# Design review: a minibinder against a DsrE/DsrF-like family protein

A phenylalanine ends the chain of the target, a DsrE/DsrF-like family protein, and completes a strand that a binder can pair with. Nearby helices present hydrophobic and charged side chains.

Target sequence: MPGPPSPKQICLLLTVDRRSERFASFLQALEERRKQGDLVYLYCLDEGIREIDSFIPQAGPQLRLFGCAYAAMRRSLPRNPEVLYGGLGLLADLISGTDELLAF

Starting binder, 92 residues: SKEEKEKEKEIKKKLKKIESILKNLDDGEAFVYTKKGNKVSNKSMLLRLIRIMIEQAKFIPLKAFKKLVKIIKAANPKAAELALEAYKIIVN

This is the structural model for those sequences.
Amino acid sequence: MPGPPSPKQICLLLTVDRRSERFASFLQALEERRKQGDLVYLYCLDEGIREIDSFIPQAGPQLRLFGCAYAAMRRSLPRNPEVLYGGLGLLADLISGTDELLAF
Amino acid sequence: SKEEKEKEKEIKKKLKKIESILKNLDDGEAFVYTKKGNKVSNKSMLLRLIRIMIEQAKFIPLKAFKKLVKIIKAANPKAAELALEAYKIIVN
């Protein structure tokens, strides 16, 4: 079994949907950090809000889901109880409270 | 209104200046920022973030906006200054 380093708290910021080439890079980063045992805080912004629901089955102690309320409202998307919705102030708090930010 | 159009013109001018300042940054894969001050910048992602911040500026309290500006400042202090100036035009 691999002996990973101490877990880190990582903010992943997703601004694109699956049509973007950056989405594949996002999925790769998410998988790598989960395999390392890192605590991932995923915040979906802009077009990324379209993808937040697809991660609900993976949600749990190691993957927490956050969504931009403005982005969801603009796109008439329903709010799901497994996602914490907020504004960019919430994002700023996540960035300040985590060890790294990776944005896509 | 004339005032709203003048504000929009000034905001666009500041965004254009930010684009010019950042044009020489590497347009890489991901934007990475760490608490230890390591800076990785991606021009496209940083510009995208700045545009989103300005689009939503009137819904962002000053304190929260300043926290986000710190990310921009890590990449370029002048771009951060211009973003904050644009914010003040929008909310004042």

The binder's first strand pairs with target L101 and A103, beside that terminal F104. Its second helix runs from target T15 to Y70, and its third covers target L88 to I95.

Computation, rather than measurement, supplies every structure here and every verdict on whether binding rises, falls or holds. Each trial alters the parent, meaning the best design so far, and all changes are to the binder.

## Trial 1: Q56→W

Q56, in the second helix, rests against target Y70 and L88. With tryptophan here, the binder is predicted to hold the target far more loosely. No reliable pose emerges, possibly because the indole is too large for the space. The parent stays.

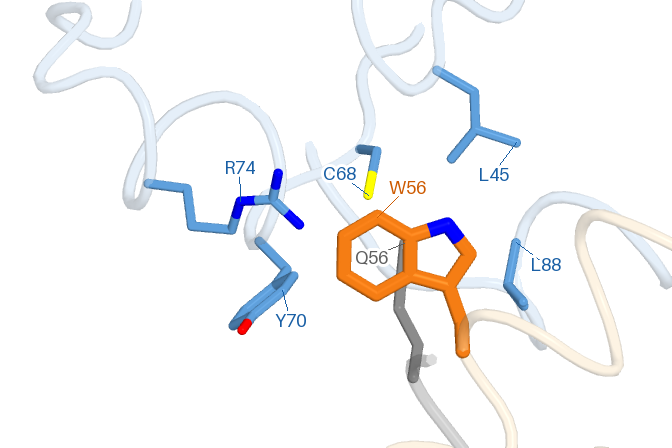
Q56→W with target L45, C68, Y70, R74 and L88; the old side chain is gray, the new one orange and the target's residues blue. Throughout, dashed lines are the polar contacts of just the one model drawn; the text follows the consensus of the predictions, so the two can differ.

## Trial 2: T34→V and K35→A

Strand residue T34 touches target E100, while loop residue K35 contacts target D99 and hydrogen-bonds to the T98 backbone. The variant is modelled on par with the parent and is not kept. V34 still meets E100, and A35 forms a backbone hydrogen bond with D99, perhaps offsetting the lost lysine contacts.

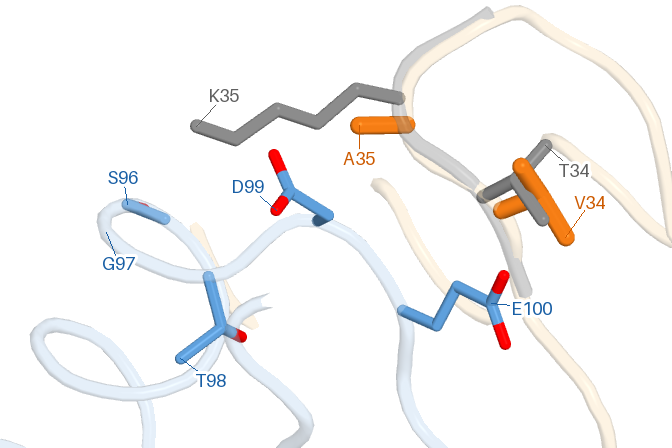
T34→V and K35→A beside target S96 through E100.

## Trial 3: K35→T

Threonine replaces the same lysine beside target T98 and D99. No effect on affinity is expected, and the parent stays. T35 only grazes those residues, suggesting that the lysine's contacts contribute little.

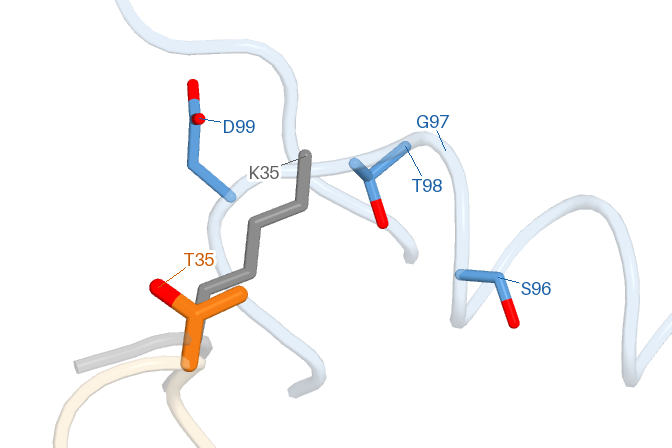
K35→T beside target S96 through D99.

## Trial 4: M45→S

M45, in the second helix, lies against target T15, A103 and F104. Serine is computed to be a probable wash and is not kept. It touches A103 and hydrogen-bonds to its backbone, which may compensate for lost hydrophobic contact.

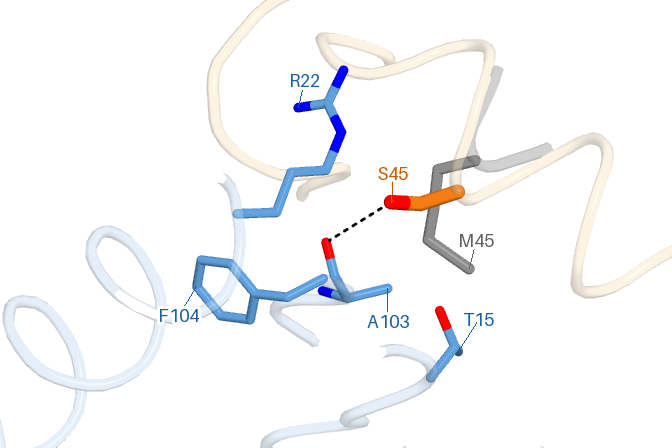
M45→S with target T15, R22, A103 and F104.

## Trial 5: M45→V

Valine replaces that methionine against target T15, A103 and F104. Once the change is made, the predicted interaction is strengthened. V45 keeps A103 and F104 and exchanges T15 for target R22. Its compact, branched shape may pack with less loss of flexibility. Elsewhere, binder E29 moves its hydrogen bond from target R22 to S25, and binder V32 loses target L102. This becomes the parent.

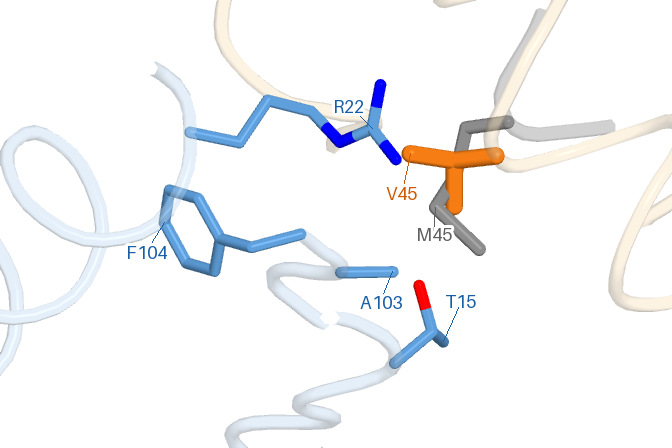
M45→V with target T15, R22, A103 and F104.

## Trial 6: Y33→R and I52→H

Y33 leans on target L101 and pairs with its backbone; I52, in the second helix, contacts target L45, D46 and L88. The variant performs far worse than the parent in the model and is dropped. Binder R33 retains only the backbone pairing, and H52 loses L88. Lost hydrophobic packing is a plausible cause, though neither change is isolated.

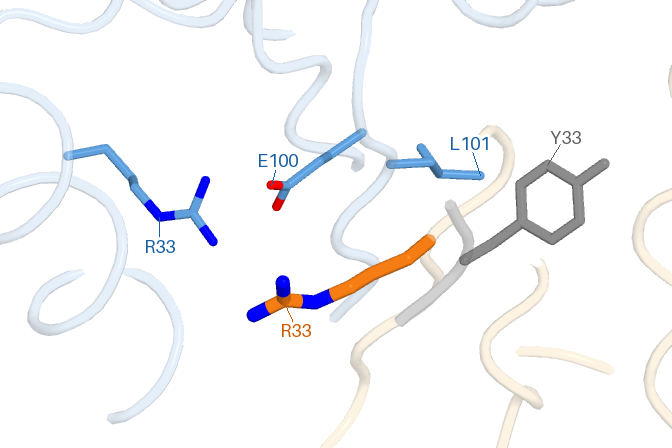
Binder Y33→R with the target's own R33, E100 and L101.

## Trial 7: A30→S and L68→F

Loop residue A30 touches target F104, and L68, in the third helix, meets target L91 and A92. The expected effect on affinity is detrimental, so the parent stays. S30 keeps F104, while F68 adds target L88 and I95. These fuller contacts do not explain the decline.

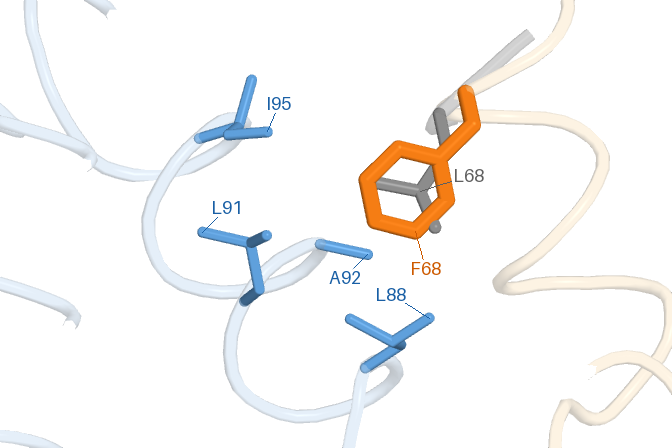
L68→F with target L88, L91, A92 and I95.

## Trial 8: E29→G

E29, in the loop before the first strand, touches and hydrogen-bonds to target S25. Glycine is modelled as a probable improvement and is carried forward. Its backbone hydrogen-bonds to target R22, restoring a contact of the starting design. Glycine's flexibility may help the loop reach the arginine.

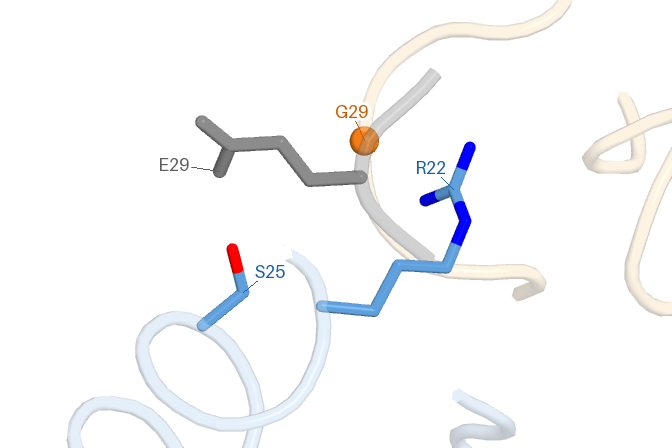
E29→G with target R22 and S25.

## Trial 9: E55→D

E55, in the second helix, hydrogen-bonds to target Y70 and forms a salt bridge with target R74. Once it is shortened, the predicted interaction is preserved. D55 loses the bridge and only brushes Y70, so these polar contacts seem dispensable. The parent stays.

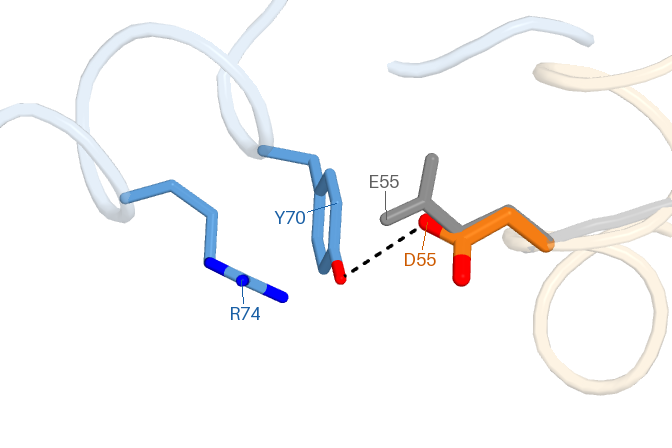
E55→D with target Y70 and R74.

## Trial 10: R48→Y and L49→Y

In the second helix, R48 touches and hydrogen-bonds to target T15, while L49 skims target L45. With both tyrosines, predicted binding is far looser, and the variant is dropped. It finds no dependable placement. Added bulk or loss of the arginine could be responsible; the trial cannot separate them.

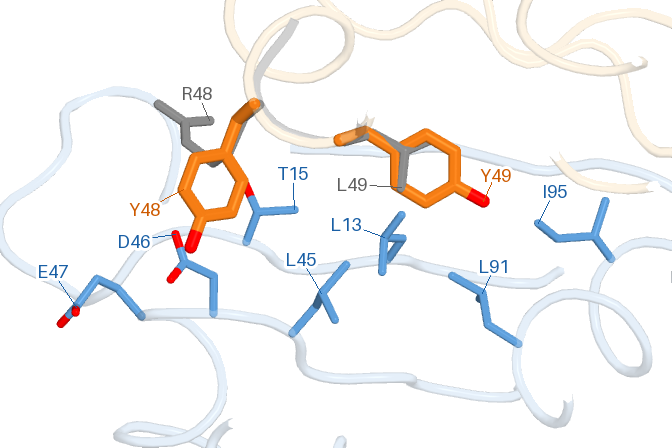
R48→Y and L49→Y laid onto the parent's pose, near target T15, L45, D46 and L91.

## Trial 11: Q56→V

Valine replaces the glutamine against target Y70 and L88. The variant is predicted to perform far worse than the parent, which stays. As with tryptophan, no convincing complex forms. Excess size cannot explain both results, so glutamine's particular reach or polarity may matter.

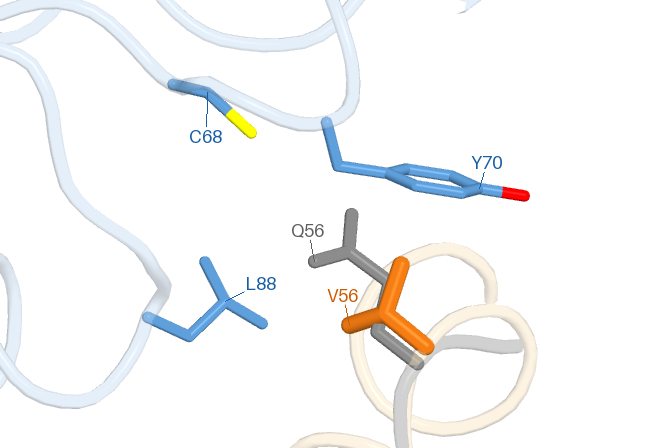
Q56→V with target C68, Y70 and L88.

## Trial 12: A30→P and I72→V

A30 touches target F104, while I72, in the third helix, has no consistent target contact. No effect on affinity is expected, and neither change is kept. P30 retains F104 and V72 remains unengaged, which may be why little changes.

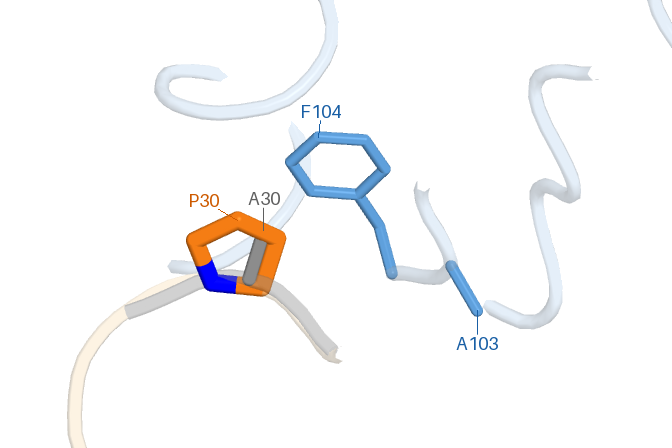
A30→P with target A103 and F104.

## Trial 13: N24→D and I60→T

Both positions lie in loops: N24 has no lasting target contact, and I60 rests on target L88. The pair is computed to be a probable improvement and enters the parent. D24 stays unengaged, T60 scarcely reaches L88, and binder F59 gains contact with target Y70. A smaller residue at 60 may let its neighbor settle, but neither change can take sole credit.

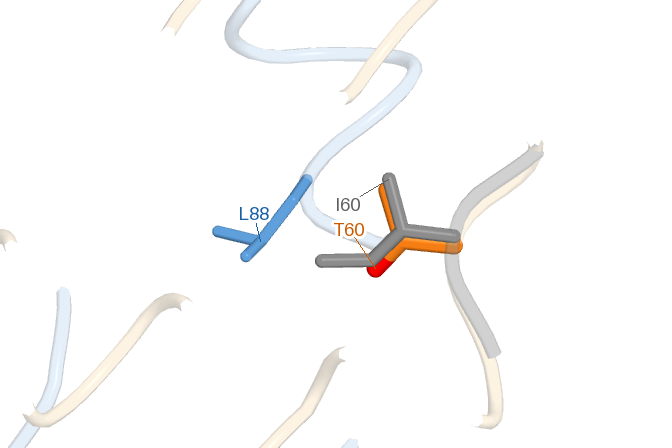
I60→T with target L88.

## Trial 14: I21→S and A30→P

I21, in the first helix, makes no regular target contact; A30 meets target F104. With both changes made, the modelled interaction is preserved, and the parent stays. S21 remains unengaged and P30 keeps F104. Binder R48 and I52 gain target V16 and T15 respectively, perhaps offset by binder E55 nearing the like-charged target D46.

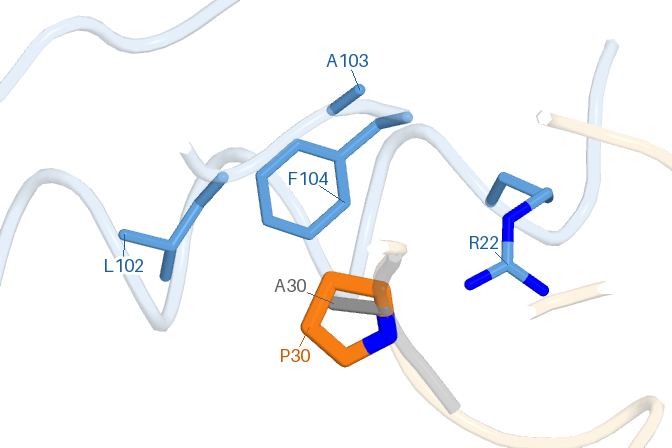
A30→P with target R22, L102, A103 and F104.

## Trial 15: T60→W

T60 makes only glancing contact with target L88. With tryptophan, the binder is expected to bind far more loosely, so threonine stays. W60 presses on L88 and binder R48 gains a salt bridge to target D46, but binder L68 loses target L91. The large ring may disturb the seating of the third helix.

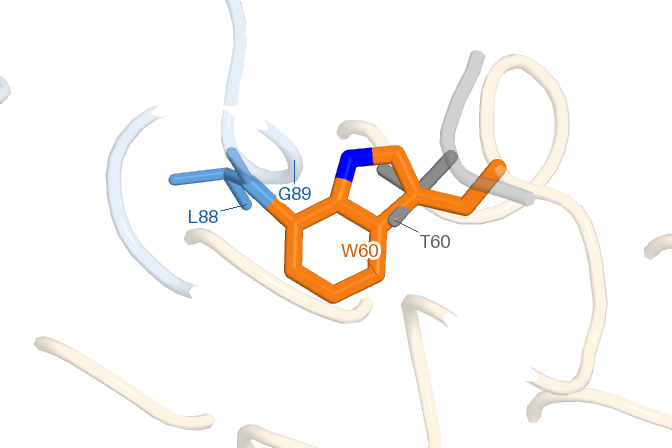
T60→W with target L88 and G89.

## Trial 16: A30→P

The alanine against target F104 now changes alone. The variant is predicted to perform on par with the parent and is not kept. P30 holds F104, and binder I71 picks up target L101. The loop apparently accommodates proline's rigidity without benefiting from it.

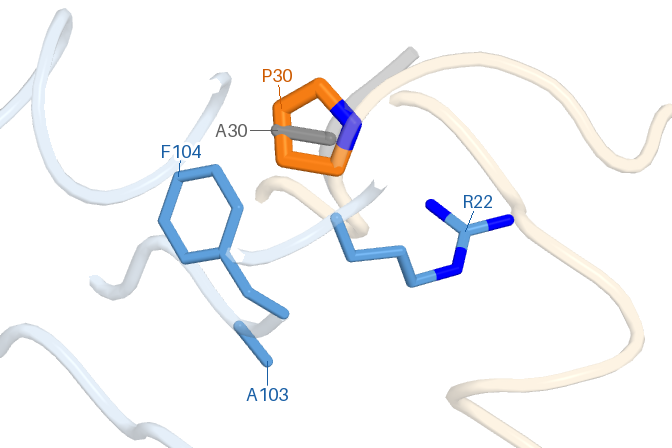
A30→P with target R22, A103 and F104.

## Trial 17: V32→T

In the current parent, strand residue V32 contacts target L102. The expected effect on affinity is nil, and valine stays. T32 keeps the contact, probably because threonine has much the same branched shape.

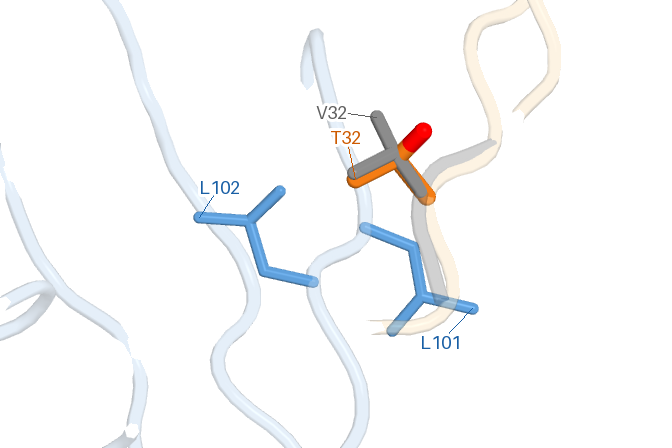
V32→T with target L101 and L102.

## Trial 18: K39→V and I71→V

K39, in the second strand, has no persistent target contact; I71, in the third helix, touches target I95. The prediction is a probable improvement, and both changes are kept. V39 stays unengaged and V71 retains I95. Binder K35 gains a backbone hydrogen bond with target D99 and binder I52 reaches target T15, although binder E55 nears the like-charged target D46. Valine may stabilize the strand or let the helix sit closer; the two effects are not separated.

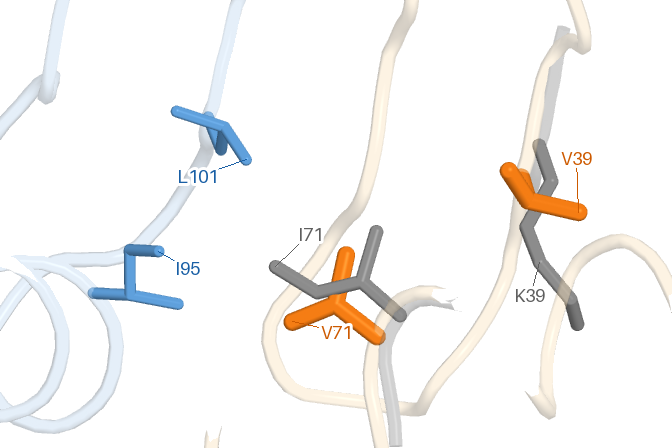
I71→V and K39→V, with target I95 and L101.

## The resulting design

The best design comes from trial 18 and carries N24→D, E29→G, K39→V, M45→V, I60→T and I71→V. It is predicted to bind far better than the start, with a confidently modelled interface.

Final sequence: SKEEKEKEKEIKKKLKKIESILKDLDDGGAFVYTKKGNVVSNKSVLLRLIRIMIEQAKFTPLKAFKKLVKVIKAANPKAAELALEAYKIIVN

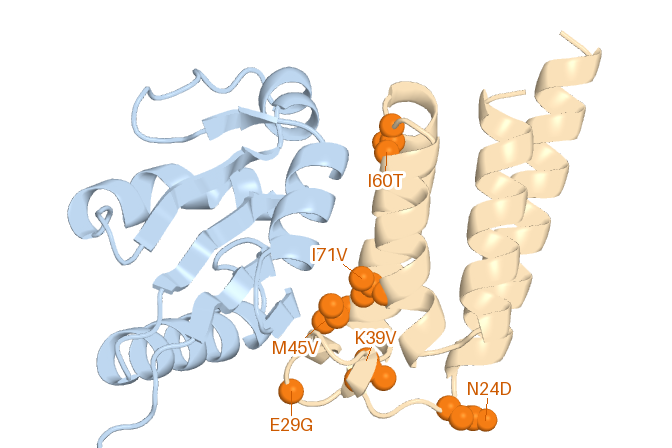
The whole final complex, with the target pale blue, the binder pale orange and side chains that differ from the start as orange spheres.

## What this target wants

The predictions favor a binder strand whose F31 and Y33 pair with target A103 and L101, preceded by a glycine at 29 that offers its backbone to target R22. In the second helix they favor compact, hydrophobic V45 against target A103 and F104, and glutamine at 56 against target Y70 and L88. Binder R48 and I52 supply positive charge and aliphatic packing around target T15 and D46, while aliphatic L68 and V71 cover target L88 to I95. Support for the side chains at binder 33, 48, 52, 68 and 71 comes only from paired changes, and F31 is untested.

Binder positions 30, 32, 34, 35 and 55 tolerate some substitution. The predictions argue against tryptophan or valine at 56, tryptophan at 60, and the pairs Y33→R with I52→H, R48→Y with L49→Y, and A30→S with L68→F. Every trial that introduces phenylalanine, tyrosine or tryptophan lowers predicted binding, whereas every predicted gain includes a smaller side chain at the interface.